# Designing a minibinder against a type III secretion protein

Our target is a type III secretion protein from Trinickia symbiotica.

Target sequence: MEDGARVVLRQLVSLKARRERSIRAALHALSRRERALLAQFDEIRVELAGLRERWRERCDIVDVLDQEALRDLKVELGDYYLAERRFLERIDAVNRLLEEVRIERDRQNRLLQKAVIAQDKFMTLLE

Starting binder: GSESAFDALKKILPRLEKAVDASGNEEAKKALKKLKKVLKSDDTDENRAKAVVLLAKIMSYVGPHLSPELAEISFKVFRAL

Predicted starting complex, target first:
């Protein structure tokens, strides 16, 4: 009777330990994912800032233009607008992915806290 | 009805001014002041050319402060001038 109960408790402790390791592995993977996304965000941010600076420099030299130069400026603005929009869309996509990672991290942390509490309770029972 | 690009620009001018004020950019403020003056003048090819240049400068200085909607409207007005 006592030996059968101890075998079951040892099996429960072992299962909880494996669950805890799985949760910690998931948290580690989420941290790697977040670092990669933050690096991607920073790269896009730097590229967008460069695009904006080059356009500002282009506009700073604009003064009095003939009709041909005005047509060229309109084409250049169109190209700039589309490029800027593409960068902003990429930033929005990365931010959505970052939010998903943060939500999942919170979920895994809650599961970890439960697993740790359960493990401690079972270890106490085995004493 | 139908409205000119000059009239369309006048309509969005208060929204552009809010973005210019939020930017704190002095060059954008100067360009906006000049644009207001141009828009009080006759709708001529010469004045449209001045408005194109001034709008391009404002958009370049305050682009980050333009909402996506205002940026799209400003781009459409710019093309129509």
């Amino acid at each position: 009777m006592e030996d059968g109960a101890r075998v079951v408790l040892r099996q429960l402790v072992s299962l909880k330990a494996r669950r805890e390791r799985s949760i910690r592995a998931a948290l580690h993977a989420l941290s790697r994912r977040e670092r990669a996304l933050l690096a991607q965000f920073d790269e896009i941010r730097v590229e967008l800032a460069g695009l904006r600076e080059r356009w500002r420099e282009r506009c700073d030299i604009v003064d009095v233009l003939d009709q041909e130069a005005l047509r060229d400026l309109k084409v250049e603005l169109g190209d700039y607008y589309l490029a800027e929009r593409r960068f902003l869309e990429r930033i929005d996509a990365v931010n959505r992915l970052l939010e998903e990672v943060r939500i999942e991290r919170d979920r895994q942390n809650r599961l970890l806290q439960k697993a740790v509490i359960a493990q401690d309770k079972f270890m106490t029972l085995l004493e | 009805g139908s409205e000119s690009a000059f009239d369309a620009l006048k309509k969005i001018l208060p929204r552009l001014e809010k973005a210019v004020d939020a930017s704190g950019n002095e060059e954008a403020k100067k360009a906006l002041k000049k644009l207001k003056k141009v828009l009080k003048s006759d709708d001529t090819d010469e004045n449209r050319a001045k408005a194109v240049v001034l709008l391009a400068k404002i958009m370049s200085y305050v682009g980050p402060h333009l909402s996506p909607e205002l940026a799209e409207i400003s781009f459409k007005v710019f093309r129509a001038l």

All structures and binding effects here are model predictions, so experiments might show something different.

## Helix 4 and the edges of helix 3

We begin with V53->I in the binder's helix 3, E72->M and F78->W in helix 4, and L81->F at its tail. The result scores far below the starting design, which remains our reference, the best design so far. In the reference, binder V53 rests on target V62 and L65, and binder F78 on target L73, K74 and L77. The variant has no reliable binding pose. Larger side chains may crowd these patches, but we cannot single one out.

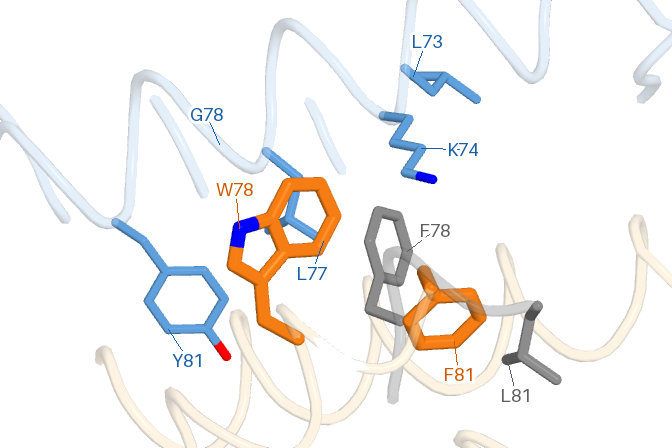
Binder substitutions F78->W and L81->F near target L73, K74 and L77, with old side chains in gray, new ones in orange and target residues in blue. Each close-up shows one of several predicted models, with close polar atoms joined by dashes; some don't hold up in repeat predictions, and the text doesn't count them.

Next come R79->Y in helix 4 and L81->W at the tail. This pair scores far below the reference. Both original residues only graze target K74, and the variant cannot be placed with confidence, so the contacts leave the drop unexplained.

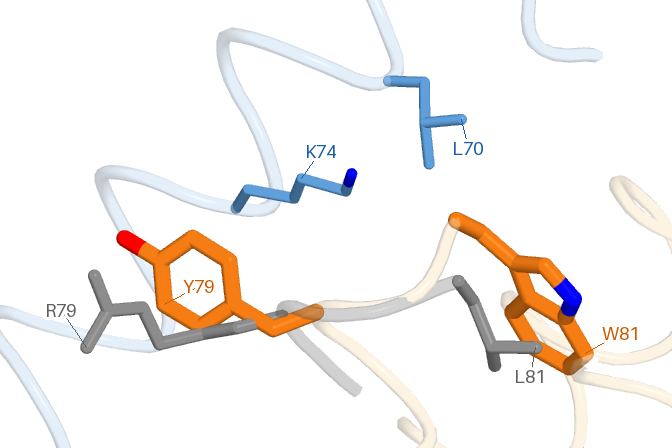
Binder substitutions R79->Y and L81->W beside target L70 and K74.

Now take E27->K in helix 2, S60->A in helix 3, G63->P in the following loop and F75->Y in helix 4. Together they score above the reference, and all four are carried forward. Positions 27 and 63 had no steady partner; now binder K27 forms a salt bridge with target D60, and binder P63 takes over from its neighbor P64 against target R52. Binder A60 keeps the serine's contacts, while Y75 holds target G78 and Y81 but lets go of L77. Matching charges and a stiffer loop plausibly help, though the credit belongs to the group.

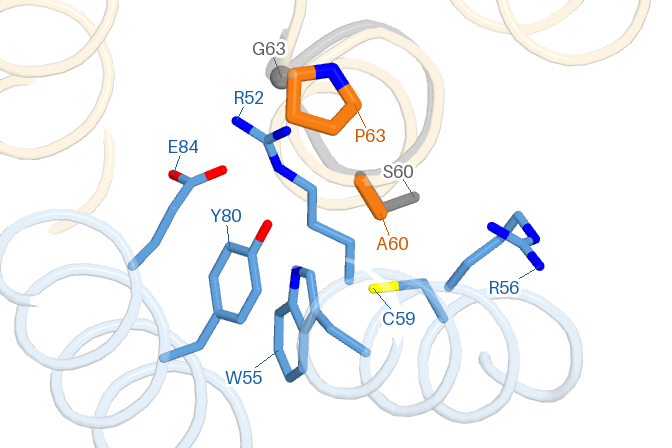
Binder substitutions S60->A and G63->P with target R52, W55, R56 and C59.

The next round combines K57->R and Y61->L in helix 3 with F78->M and L81->V, and it scores below the new reference. Binder R57 preserves the lysine's hydrogen bond to the backbone of target V62 and adds one to that of C59. But binder L61 lacks the hydroxyl that bonded to target D60, and binder M78 retains target L77 without L73 or K74. The binder's K27 salt bridge goes too. These losses seem to outweigh the contacts gained.

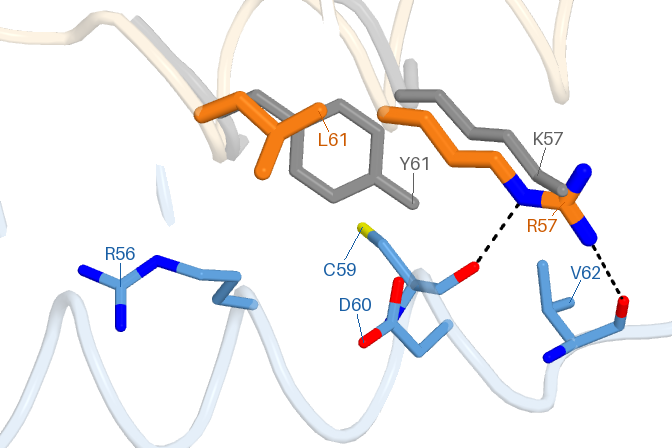
Binder substitutions K57->R and Y61->L alongside target R56, C59, D60 and V62.

What about A56->R in helix 3, with P64->A in the loop? That design scores far below the reference. The alanine at 56 only brushed target W55, C59 and L73. Arginine presses against them, but brings its positive charge near target R58, and binder K57 loses its hold on target V62. Repulsion and crowding are reasonable suspects, since binder position 64 stays at the fringe of target R52.

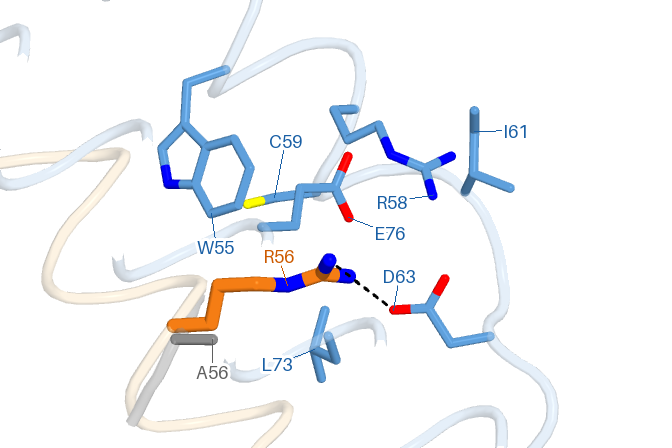
Binder substitution A56->R among target W55, R58, C59 and L73.

## Around the target's Y81 and C59

We turn to K27->N, P64->L, Y75->F and L81->N, spread from helix 2 to the tail. The variant scores far below the reference. No dependable pose emerges, so we have only the old contacts to reason from. Asparagine cannot supply the charge that paired with target D60, which may contribute, while phenylalanine keeps the ring that lay against target G78 and Y81.

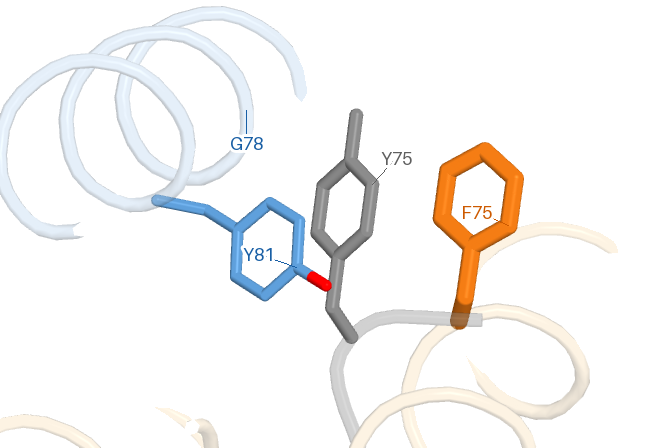
Binder substitution Y75->F next to target G78 and Y81.

Within helix 4, A71->L and Y75->E together score far below the reference. Binder L71 reaches target Y81 more fully than alanine did, but binder E75 hardly meets that ring and leaves target G78. Binder K57 also stops nestling against target V62. Glycine leaves a shallow hollow on a helix, and an aromatic ring probably covers it better than a charged glutamate.

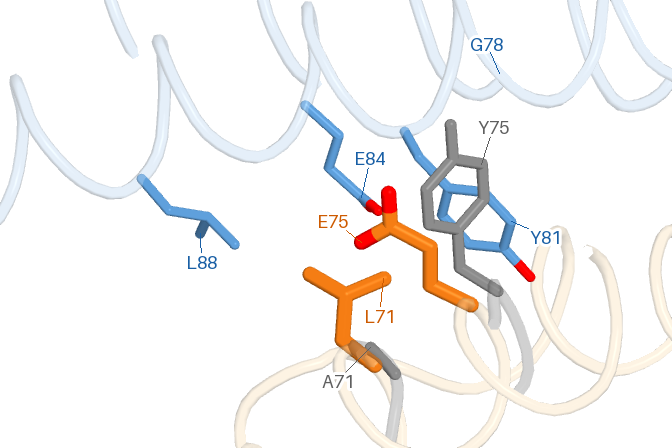
Binder substitutions Y75->E and A71->L facing target G78, Y81, E84 and L88.

Now consider A56->V in helix 3 and R79->M in helix 4. The pair scores above the reference, and we keep both. Binder V56 settles onto target C59, which alanine only skimmed. Binder M79 lies along target K74 and makes a backbone hydrogen bond with it, where arginine made little contact. Elsewhere, binder Y75 regains target L77, while binder A60 loses target W55. Modest nonpolar bulk may help, as may removing a positive charge beside a lysine; this round cannot separate them.

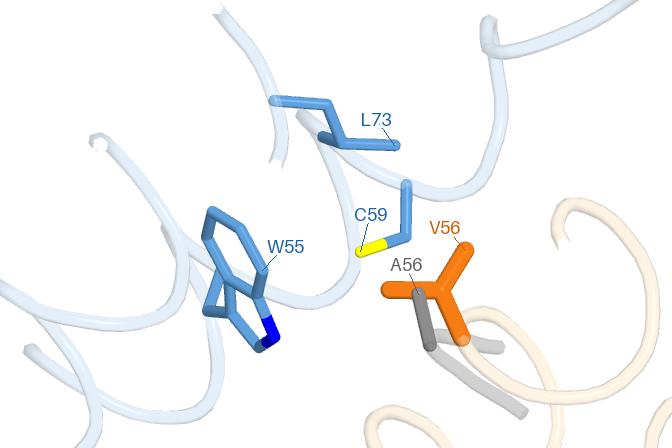
Binder substitution A56->V with target W55, C59 and L73.

## The target's V62 loop and its flanking helices

With V53->Q in helix 3 and E72->D in helix 4, the design scores below the updated reference. Notice that both gain hydrogen bonds: binder Q53 to the backbone of target V62, and binder D72 to target Y81. However, the valine's contact with target L65 disappears, and binder K57 parts from target V62. Glutamine may be displacing the lysine while giving up a useful nonpolar contact.

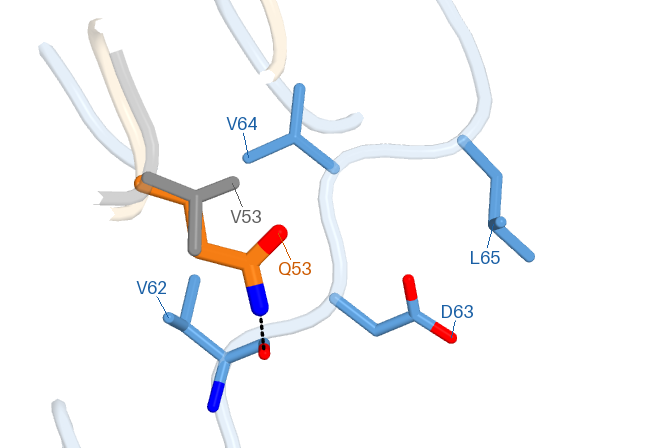
Binder substitution V53->Q by target V62, D63, V64 and L65.

The following round pairs K57->L in helix 3 with P63->D in the loop. It scores far below the reference. The lysine lay against target C59 and V62 and bonded to the latter's backbone; leucine has no side-chain donor and merely grazes target D60. Binder D63 trades proline's packing for a salt bridge with target R52, but sits near the like charge of target E84. That bridge apparently cannot repay the costs.

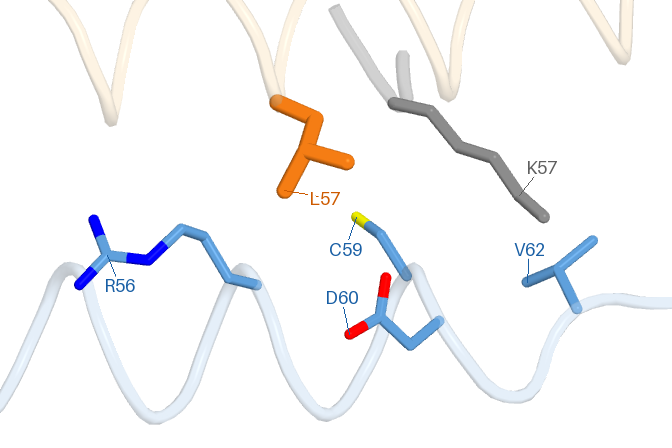
Binder substitution K57->L near target C59, D60 and V62.

Back on helix 4, we have Y75->W and M79->N, which score below the reference. Binder W75 still meets target L77 and Y81 but misses G78, and binder N79 has no lasting contact with target K74. Binder V56, P63 and F78 also lose target C59, R52 and L73, respectively, suggesting a shift in how the whole binder sits.

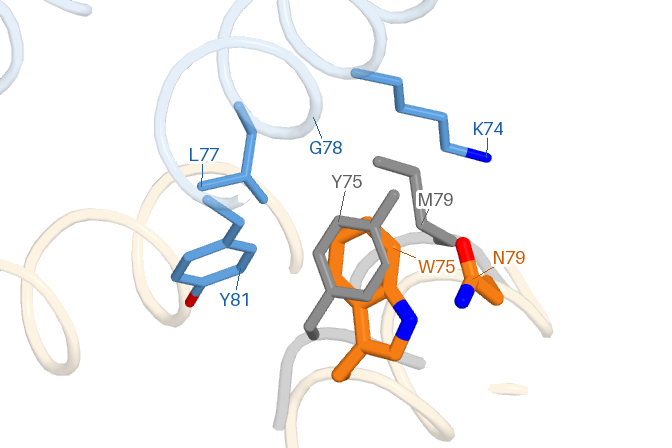
Binder substitutions Y75->W and M79->N opposite target K74, L77, G78 and Y81.

## Around the target's D60 and K74

Next, K27->R in helix 2 accompanies A60->Q in helix 3, and the design scores far below the reference. Binder K27 paired with target D60, and binder A60 sat against target C59, but the variant's placement is uncertain. Since arginine keeps the charge, glutamine's bulk is a tempting explanation, although neither substitution is tested alone.

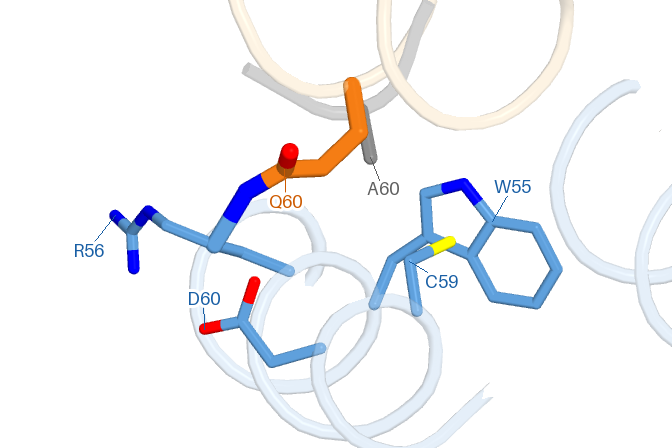
Binder substitution A60->Q with target W55, R56, C59 and D60.

Suppose instead we make K27->I, with M79->E in helix 4. This scores far below the reference. Isoleucine gives up the salt bridge to target D60. Binder E79 keeps the backbone hydrogen bond with target K74 but loses methionine's packing, and forms no salt bridge despite the opposite charges. Binder K57 also loses its snug fit against target V62. Any of these losses could contribute.

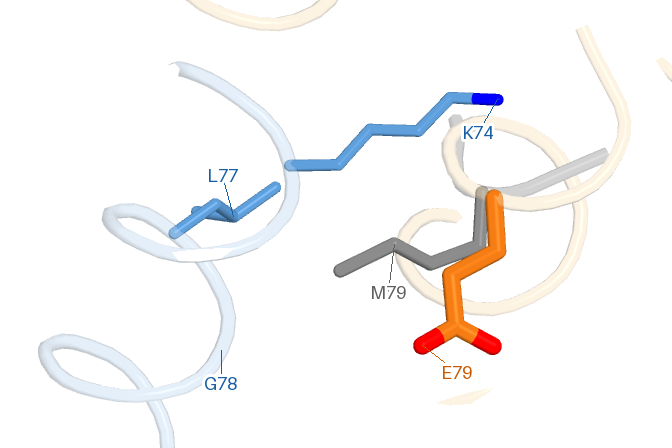
Binder substitution M79->E beside target K74, L77 and G78.

## The binder's loop and neighboring helices

Here we combine P63->W in the loop with M79->D in helix 4. The combination scores far below the reference. Where proline met target R52, tryptophan spreads over target L77, Y80, Y81 and E84, hydrogen bonding to the last. Binder D79 keeps only the backbone bond with target K74. The broader contact seemingly fails to make up for losing proline, methionine or both.

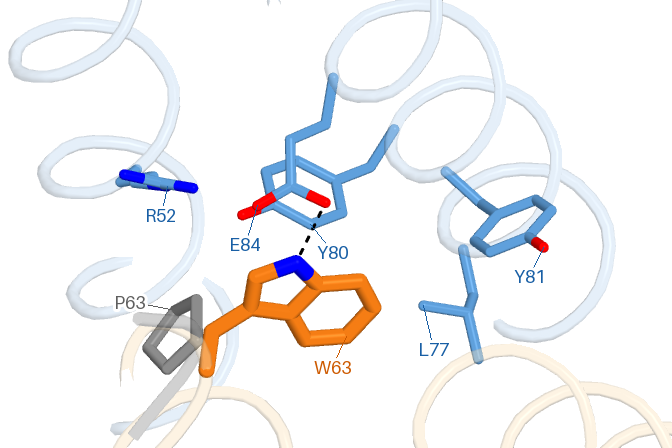
Binder substitution P63->W amid target R52, L77, Y80, Y81 and E84.

Another round brings K57->E in helix 3 and E72->S in helix 4, and scores far below the reference. The model finds no convincing pose. Binder E72 was only in glancing contact with target Y81, so suspicion falls on binder position 57. Glutamate there cannot donate lysine's hydrogen bond to target V62, and might repel target D60.

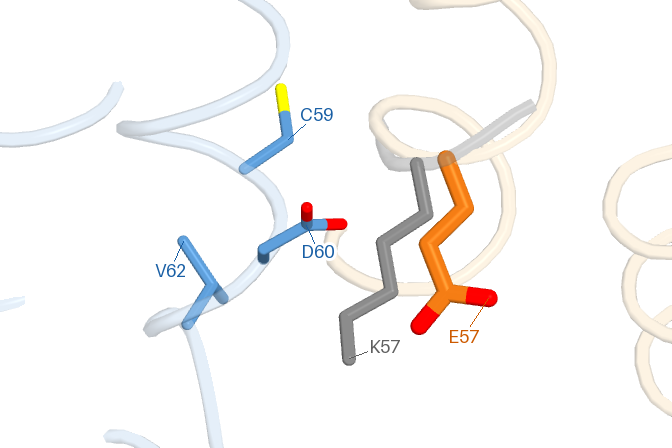
Binder substitution K57->E near target C59, D60 and V62.

Now take P64->G in the loop and E72->K in helix 4. This design scores above the reference and replaces it. Before and after, binder position 64 only brushes target R52, and binder position 72 only brushes target Y81. Loop flexibility or overall charge could matter, but the contacts do not explain the gain.

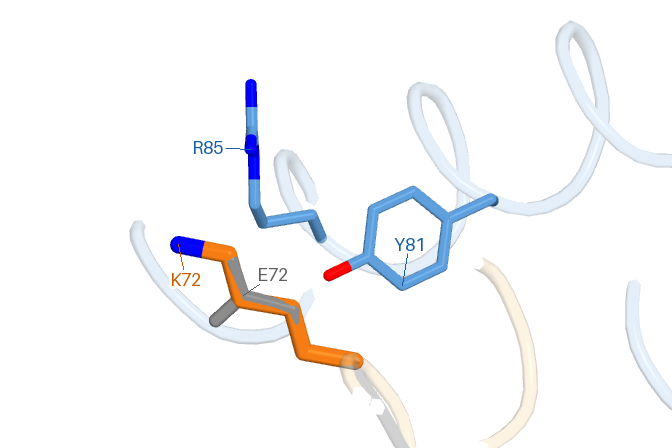
Binder substitution E72->K with target Y81 and R85.

## The interface as a whole

That design is the best overall, carrying E27->K, A56->V, S60->A, G63->P, P64->G, E72->K, F75->Y and R79->M. It scores far above the start, and its interface is predicted with confidence.

Final binder: GSESAFDALKKILPRLEKAVDASGNEKAKKALKKLKKVLKSDDTDENRAKAVVLLVKIMAYVPGHLSPELAKISYKVFMAL

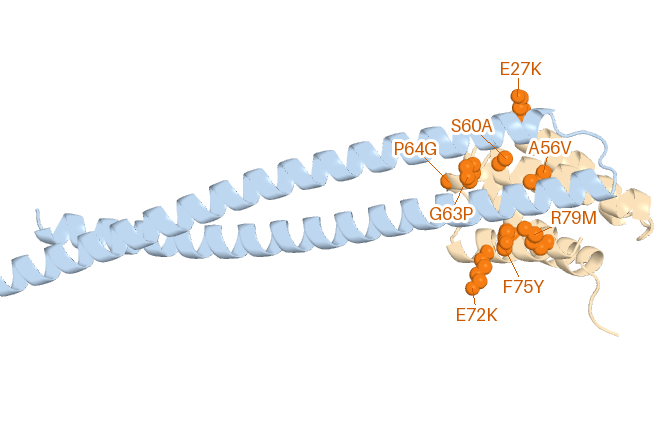
The final complex, with the target in pale blue, the binder in pale orange and side chains that differ from the start as orange spheres.

So what does this target want? Because substitutions always come in groups, each preference is an inference. On the binder's helix 3, the predictions favor compact nonpolar side chains: V52 against target L70, V53 against target V62 and L65, and V56 and A60 against target C59. Larger hydrophobic and aromatic residues, binder M59, Y75, F78 and M79, cover the target helix from L73 to Y81.

Around this core, the favored designs have binder K57 bonding to the backbone of target V62, binder K27 and Y61 offering a positive charge and a hydroxyl to target D60, and binder P63 resting on target R52.

The predictions disfavor long polar side chains at binder positions 53, 56 and 60, acidic ones at 57, 63, 75 and 79, and tryptophan at 63, 75, 78 or 81. Above all, they favor adding contacts while keeping those to the target's D60 and V62 intact.